# Fitting a nanobody to a BON domain-containing protein

Let us begin with the surface our binder covers. The target is a BON domain-containing protein from Pseudomonadota, possibly just one domain of it, and the patch spans two helices and their neighbouring loops. It mixes charged side chains with nonpolar ones.

Here is the target: MVHDGDASNTGINKRDRDDNTLTPMDQMNNPADLKITQEIRQALMKDEFSMDAKNIKVITRNGAVTLRGPVKTAAERESISALVKAMPGIKSIDNQLQVK

And here is the starting binder, a nanobody: QVQLVESGGALVQPGGSLRLSCAASGFTISGTAMRWYRQAPGKEREWVATIFSNPKYKAYEDSVKGRFTISRDDARNTVYLQMNSLKPEDTAVYYCAKQNHSYSSSDDYISWGQGTQVTVSS

Backbone model:
């Protein structure tokens, strides 16, 4: 009948959260961001893209996707942008791909 | 070897609908992205839509969003473009396209069909 655990949990949770909650690594390891990156990587590997396009860097942070690296053509650059825009959960795209 | 044959282009009134088909041969569309482009008189060829090998991933040029739908039937090796609420500015030759990549040459290139004419006019 007695809930002794409720009182002790409230104070401890507040203190622990202030010290460790907002590190850059915690944000970089967000499960939703990792899922977005994984879906982009899987789609790049499945579709017929150049080897350069398959090896681009894909960085997702809080739904914002940054794309870096070389691609072979402007059409390929736009196709990758279109692919990323089609993903659920995307908030913005910073397309830094360079046509070589 | 790679061939793309578009069909379904016609003369239609504004507000009308058309469905374009692109039959592919010489390769299997499964596993590759397929695209539609168009070229209006006096203009450069422009991208319209892409469907990826996972067909839930589709993208459209802004002026056709909500009006055009790209789809694929991998069993029939065919891509479609459903065009609704057609406008005079949609008048163009429509091309199906596949991008090709080669490791042995500098000749990445796009395989085009011959095109199908869509004319939207009263």
């Amino acid at each position: 009948m007695v809930h002794d655990g409720d009182a002790s949990n409230t104070g401890i949770n507040k203190r622990d959260r202030d010290d460790n909650t907002l590190t850059p690594m915690d944000q970089m390891n967000n499960p939703a961001d990792l899922k977005i990156t994984q879906e982009i990587r899987q789609a790049l590997m499945k579709d017929e893209f150049s080897m350069d396009a398959k090896n681009i860097k894909v960085i997702t942070r809080n739904g914002a996707v940054t794309l870096r690296g070389p691609v072979k053509t402007a059409a390929e650059r736009e196709s990758i942008s279109a692919l990323v825009k089609a993903m659920p959960g995307i908030k913005s795209i910073d397309n830094q791909l360079q046509v070589k | 070897q790679v061939q793309l044959v578009e069909s379904g282009g016609a003369l239609v009134q504004p507000g009308g609908s058309l469905r374009l088909s692109c039959a592919a041969s010489g390769f299997t569309i499964s596993g590759t992205a397929m695209r539609w482009y168009r070229q209006a008189p006096g203009k450069e060829r422009e991208w319209v839509a892409t469907i990826f090998s996972n067909p839930k991933y589709k993208a459209y040029e802004d002026s056709v969003k909500g009006r055009f739908t790209i789809s694929r039937d991998d069993a029939r090796n065919t891509v479609y473009l459903q065009m609704n609420s057609l406008k005079p500015e949609d008048t163009a030759v429509y091309y199906c396209a596949k991008q090709n990549h080669s490791y042995s040459s500098s000749d990445d290139y796009i395989s085009w069909g011959q095109g199908t004419q869509v004319t939207v006019s009263s």

Residues are numbered sequentially along each chain, not by an antibody scheme, and the nanobody's three binding loops are CDR1, CDR2 and CDR3. Every structure and binding outcome here is computed, not measured.

We compare each candidate with the best design so far, which we call the template. Our first template is the starting nanobody, which the prediction cannot place reliably on the target.

## H to G at position 101

We make one change in CDR3, H to G at position 101, and the predicted outcome is a decline in binding. Neither version has a trustworthy placement, so contacts cannot tell us why. We keep the template.

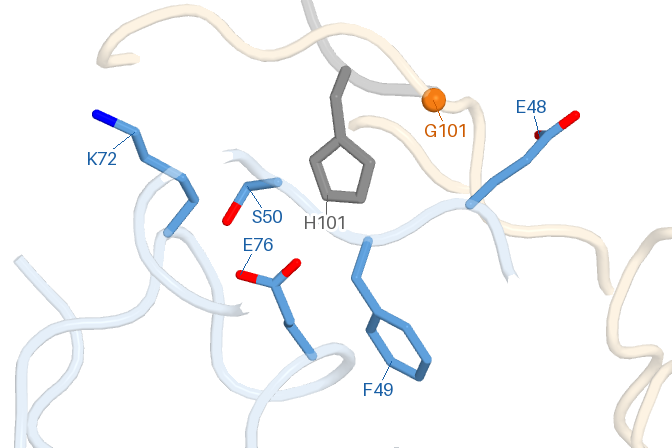
H to G at position 101, with the old side chain gray, the new residue orange and target residues, including E48, F49 and E76, blue. Throughout, dashed lines are the polar contacts of just the one model drawn; a bond that most other predictions lack is treated as absent in the text.

## F to Y at position 52

In the prediction, F to Y at position 52 appears to impair binding. This adds a hydroxyl to a CDR2 ring, but with neither design settled on the target, we have no dependable contacts to interpret. F52 stays.

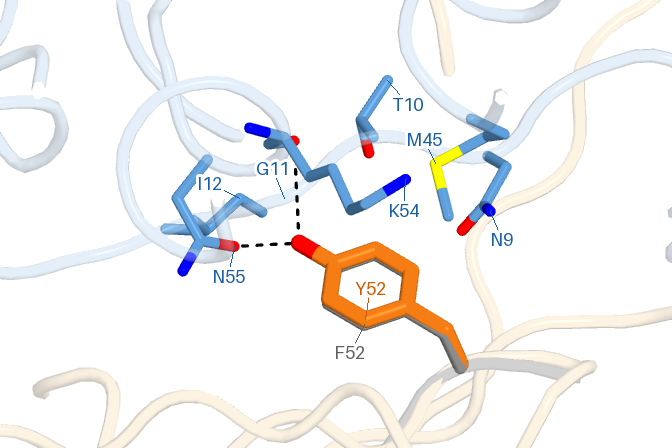
F to Y at position 52, with the old binder laid onto the new pose near target I12, M45 and K54.

## H to G at position 101, S to P at 102, D to S at 108

The combination of H to G at position 101, S to P at position 102 and D to S at position 108 is worth a look, because it improves predicted binding. We now have a credible complex, yet these CDR3 residues contribute little contact. G101 and P102 only graze target E48, and S108 has no consistent partner.

Perhaps flexible glycine beside rigid proline shapes a useful turn, or losing a negative charge helps near an acidic surface. We cannot credit any one change, and remember that the glycine alone fares worse. This candidate becomes the template, with all three changes.

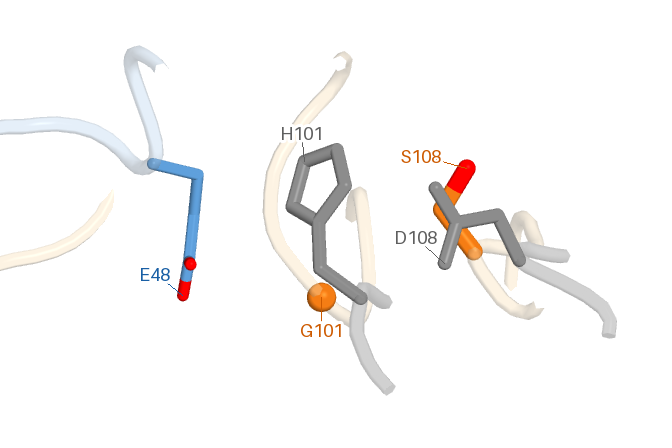
H to G at position 101 and D to S at position 108, with target E48 and the old binder laid onto the new pose.

## Q to T at position 99

With Q to T at position 99, the binder is expected to bind less readily. In CDR3, Q99 rests against target E48, whereas the threonine version has no reliable placement. A shorter, branched side chain may fail to reach that glutamate. We retain the template.

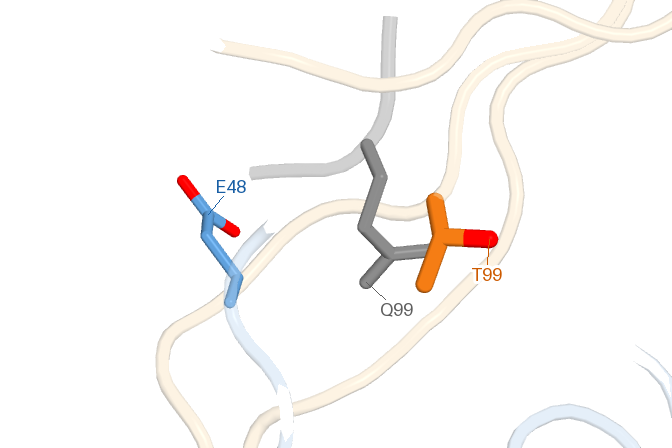
Q to T at position 99, beside target E48.

## F to Y at position 52, on the current template

Our model estimates that F to Y at position 52 greatly diminishes binding. This time we can see what the phenylalanine does: it lies against target D47, A82 and L83. With tyrosine, the complex becomes uncertain. The likely trouble is a hydroxyl pushed into a snug, partly nonpolar space, and we leave it out.

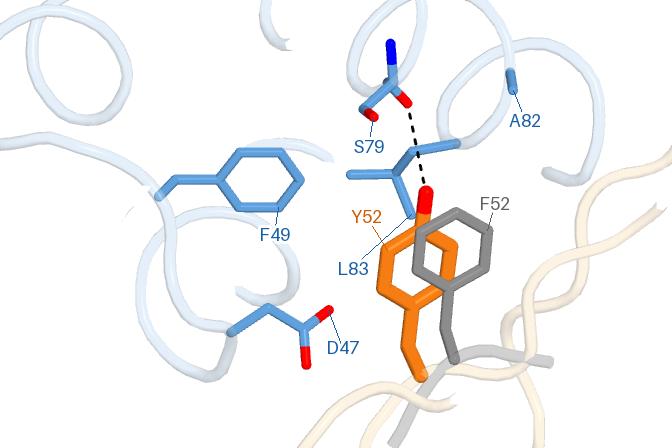
F to Y at position 52, among target D47, F49, S79, A82 and L83.

## A to Y at position 33

We move to CDR1 and change A to Y at position 33. The computed outcome is a steep decline in binding. A33 sits against target D47 and makes a backbone hydrogen bond to it, while the variant finds no clear placement. Such a close approach probably leaves no room for a ring. A33 stays.

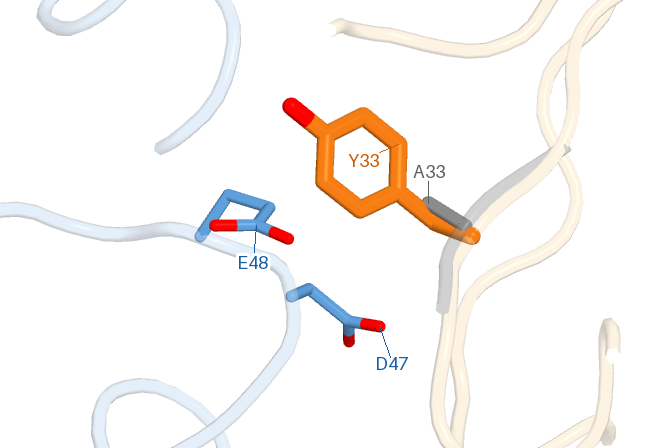
A to Y at position 33, with the variant laid onto the earlier pose beside target D47 and E48.

## A to W at position 33

Changing A to W at position 33 appears to impair modelled binding severely. Again we trade alanine's close fit against target D47 for an unreliable complex. Tryptophan is larger still, so crowding would explain both results. The template stands.

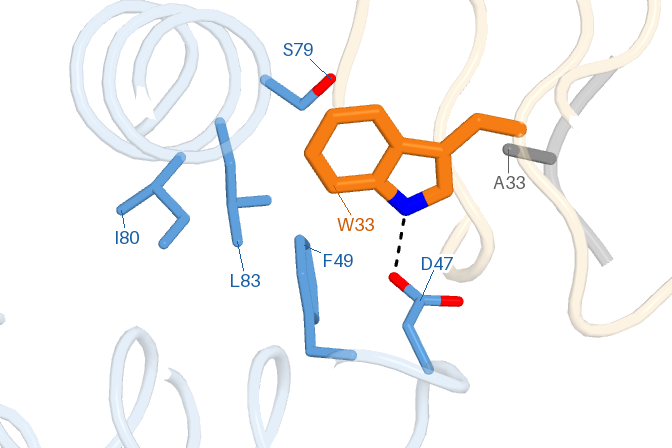
A to W at position 33, with target D47, F49, S79, I80 and L83.

## Y to N at position 57

Y to N at position 57 deserves a look, because it sharply weakens predicted binding. This CDR2 tyrosine lies across target L83, A86 and M87 and hydrogen bonds to target E39. With asparagine, no convincing arrangement emerges. A short polar side chain presumably cannot cover that nonpolar patch, so we keep Y57.

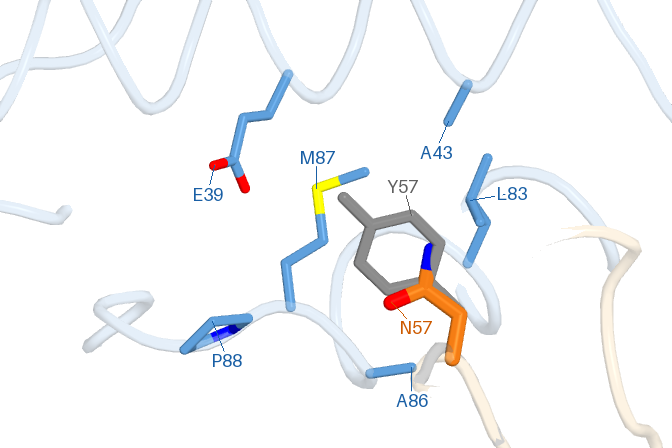
Y to N at position 57, overlaid on the earlier pose near target E39, L83, A86 and M87.

## S to E at position 53, A to G at 59, S to Y at 104

Take S to E at position 53, A to G at position 59 and S to Y at position 104; the binder is now predicted to bind far less readily. In the template's CDR2, S53 hydrogen bonds to target D47 through backbone and side chain, and A59 meets target A82. In CDR3, S104 leans on target K72.

The candidate cannot be placed with confidence. A glutamate facing an aspartate is a natural suspect, but the three effects are not separated. We carry none of the changes forward.

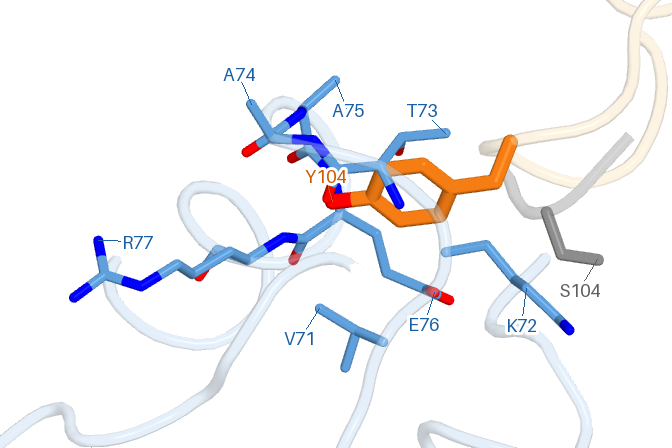
S to Y at position 104, overlaid on the earlier pose near target K72, T73 and E76.

## Y to R at position 57, G to N at 101, Y to F at 103

For Y to R at position 57, G to N at position 101 and Y to F at position 103, our model estimates greatly diminished binding. Consider how much Y103 does in CDR3. Its backbone hydrogen bonds to the backbone of target E48, it nestles among target E48, F49, A75 and E76, and it hydrogen bonds to target S79.

Phenylalanine lacks the hydroxyl for that last bond. But we also lose the ring at 57 and the glycine beside target E48, so any of these could explain why the complex is no longer well defined. The template is unchanged.

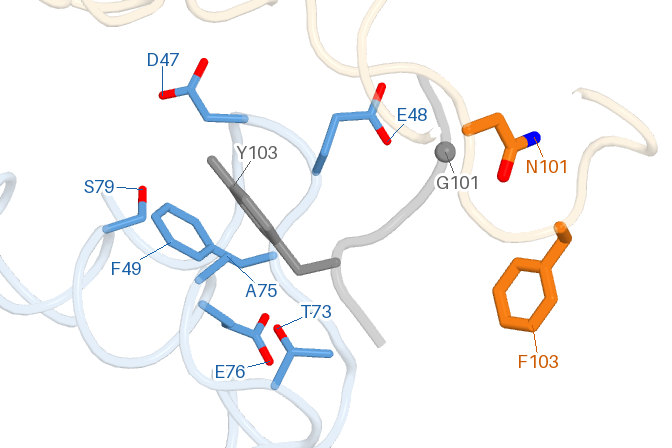
Y to F at position 103 and G to N at position 101, overlaid on the earlier pose near target E48, F49, E76 and S79.

## Q to R at position 99

We make a single change, Q to R at position 99. The predicted outcome is a large improvement in binding. Arginine rests against target E48, as glutamine does, while binder S104 loses its packing against target K72.

The contacts alone do not explain the gain. A reasonable inference is that a long, positive side chain complements the acidic loop, which also fits the decline with short, neutral threonine. R99 joins the template.

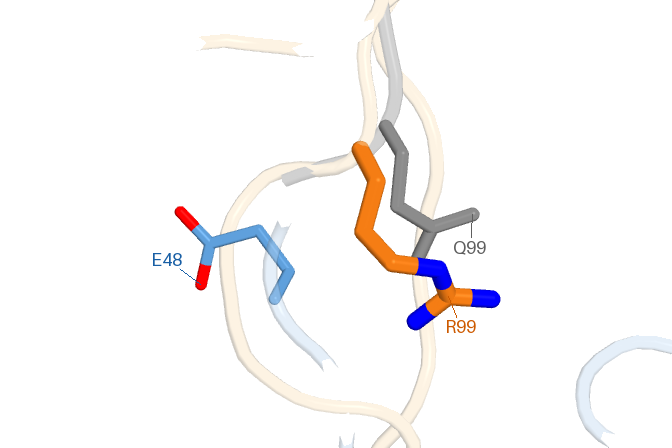
Q to R at position 99, beside target E48.

## T to K at position 32, Y to K at 103, S to Q at 104

Together, T to K at position 32, Y to K at position 103 and S to Q at position 104 appear to impair predicted binding badly. T32 in CDR1 only brushes target D47, and S104 now just skims target K72 and T73. Removing the well-connected Y103 is thus the likeliest reason this candidate has no settled position, though it is not isolated. Adding positive charge is evidently not enough, and we keep the template.

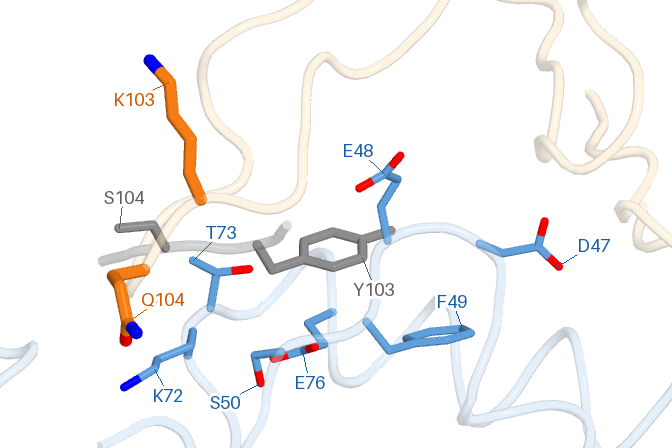
Y to K at position 103 and S to Q at position 104, overlaid on the earlier pose near target E48, F49, K72 and E76.

## G to V at position 31, A to P at 33, Y to W at 103

G to V at position 31, A to P at position 33 and Y to W at position 103 merit a look, because together they greatly reduce computed binding. The placement turns doubtful, and each change offers a possible reason. Valine adds bulk where G31 grazes target D47, proline lacks the backbone NH that A33 probably offers that aspartate, and tryptophan may overfill the tyrosine's site. We adopt none of them.

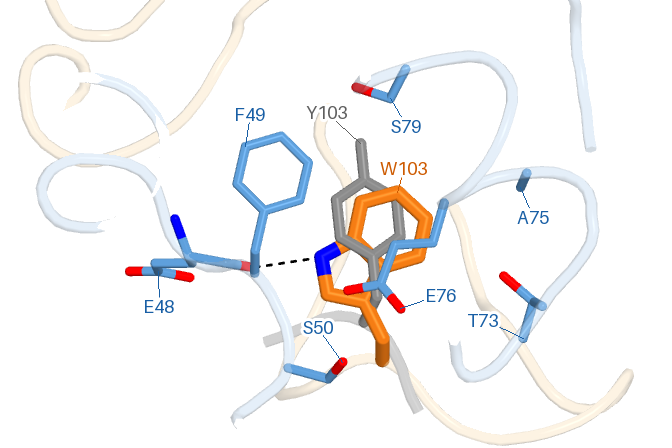
Y to W at position 103, among target E48, F49, A75, E76 and S79.

## Y to F at position 57, K to L at 58, G to N at 101

With Y to F at position 57, K to L at position 58 and G to N at position 101, the binder is expected to bind much less readily. In this template, Y57 covers target L83, A86 and M87, while K58 lightly touches target A86 and G101 brushes target E48. Phenylalanine preserves the ring, yet the candidate has no dependable placement. With two other changes present, we cannot simply blame the missing hydroxyl. The template stays.

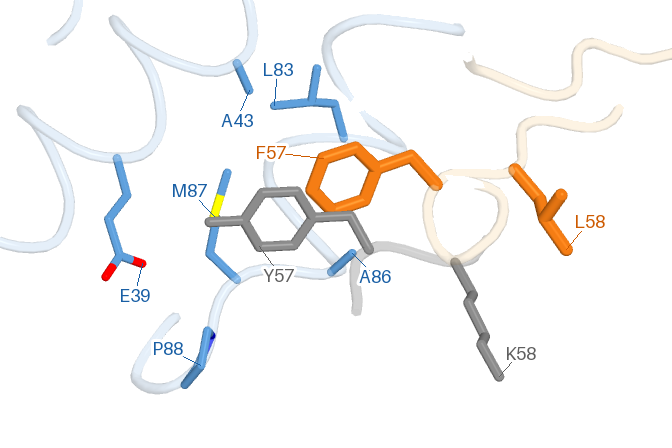
Y to F at position 57 and K to L at position 58, near target E39, L83, A86 and M87.

## G to N at position 101

Our model estimates that G to N at position 101, on its own, sharply diminishes binding. Glycine hardly meets target E48, yet asparagine leaves the whole complex uncertain. Next to P102, the loop may need glycine's small size or backbone freedom. This change could also account for the two earlier combinations containing it. We keep G101.

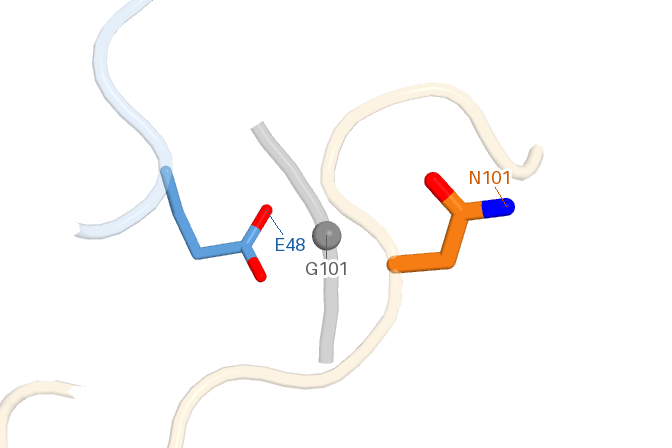
G to N at position 101, overlaid on the earlier pose beside target E48.

## A to S at position 33, K to S at 56, S to D at 108

We make three changes: A to S at position 33, K to S at position 56 and S to D at position 108. Predicted binding comes out about the same. S33 keeps the backbone hydrogen bond to target D47 and adds one from its side chain. Position 56 in CDR2 still grazes target A86, and position 108, previously without a partner, now brushes target T73.

Elsewhere, binder G31 gains a backbone-to-backbone hydrogen bond with target D47, while binder A59 loses its contact with target A82. Gains and losses may cancel, and we stay with the template.

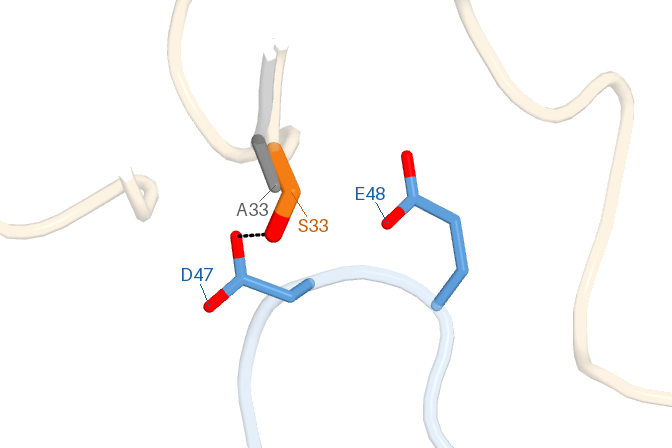
A to S at position 33, beside target D47 and E48.

## Y to I at position 57

Y to I at position 57 appears to impair modelled binding heavily. Isoleucine still reaches target L83 but gives up A86 and M87. The effect spreads: binder F52 loses target A82, and binder Y103 loses its hydrogen bond to target S79. Being nonpolar seems insufficient here, and the broad ring may help seat the entire binder. Y57 stays.

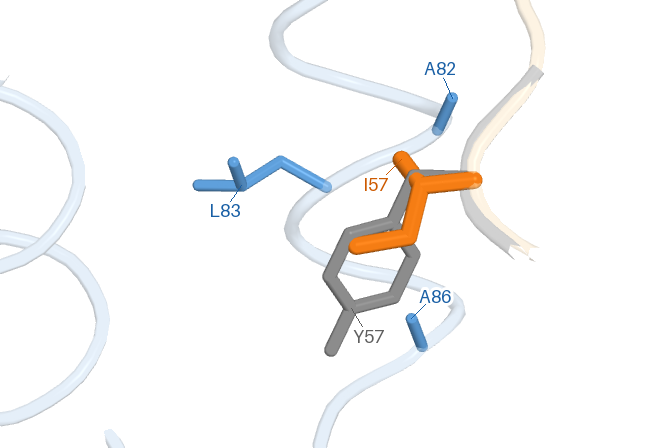
Y to I at position 57, with the old binder laid onto the new pose near target A82, L83 and A86.

## Y to V at position 57, A to L at 59, Y to K at 103

Y to V at position 57, A to L at position 59 and Y to K at position 103 are worth examining, because predicted binding falls steeply. Both tyrosines that lie on the target's helix are gone, and leucine adds bulk where A59 meets target A82. Any of these could be why no credible complex forms. We retain the template.

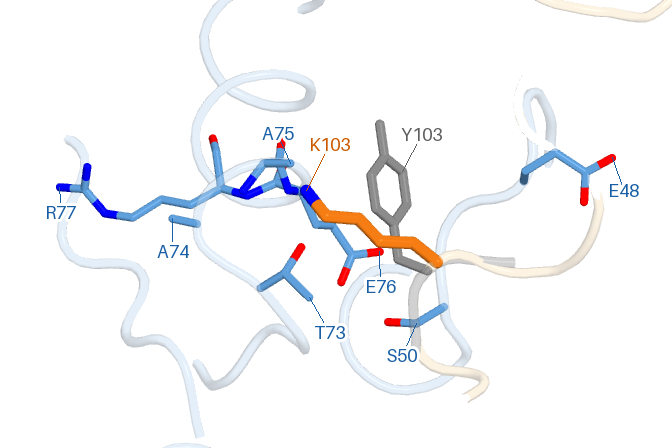
Y to K at position 103, overlaid on the earlier pose near target E48, A75 and E76.

## G to D at position 101

Change G to D at position 101, and the binder is predicted to bind far less readily. Glycine's glancing contact with target E48 gives way to an uncertain placement. Charge repulsion may contribute, but neutral asparagine also fares badly, so loop shape or crowding is the better shared explanation. G101 stays.

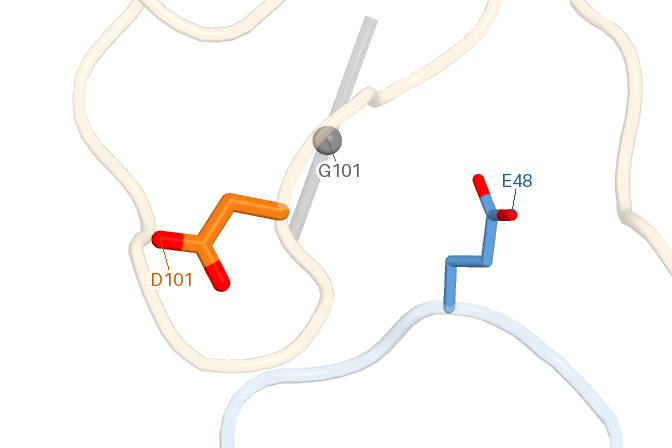
G to D at position 101, beside target E48.

## The resulting design

The best design overall carries Q to R at position 99, H to G at position 101, S to P at position 102 and D to S at position 108. Its predicted binding is far better than that of the starting nanobody, and its interface is modelled with confidence.

Here is its sequence: QVQLVESGGALVQPGGSLRLSCAASGFTISGTAMRWYRQAPGKEREWVATIFSNPKYKAYEDSVKGRFTISRDDARNTVYLQMNSLKPEDTAVYYCAKRNGPYSSSDSYISWGQGTQVTVSS

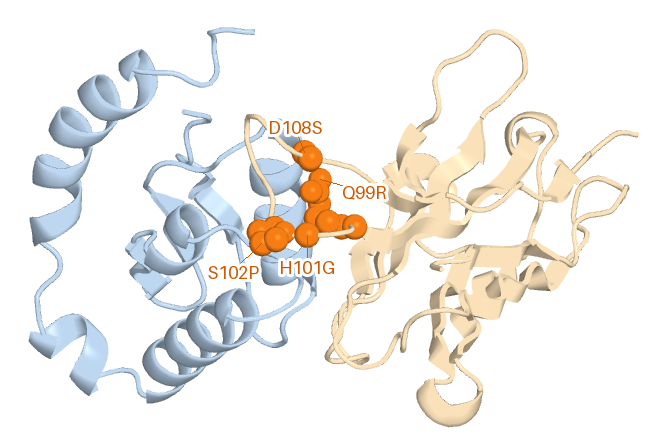
The whole final complex, with the target pale blue, the binder pale orange and side chains that differ from the start as orange spheres.

So what does this target want? At its acidic loop, the predictions favor small residues that hydrogen bond to target D47, namely binder A33 and S53, with serine at 33 tolerated in one combination. Beside target E48, they favor a long, positive arginine at 99.

Along the helix, they favor phenylalanine at binder position 52 against target A82 and L83, and tyrosine at 57 over target L83, A86 and M87. Binder A59 adds a small contact, and Y103 bridges the target's loop and helix, although positions 53, 59 and 103 are only ever changed alongside others.

The predictions also favor keeping G101 together with P102, even though both scarcely touch the target. They disfavor large rings at 33, a hydroxyl on the ring at 52, smaller side chains at 57, threonine at 99, and asparagine or aspartate at 101.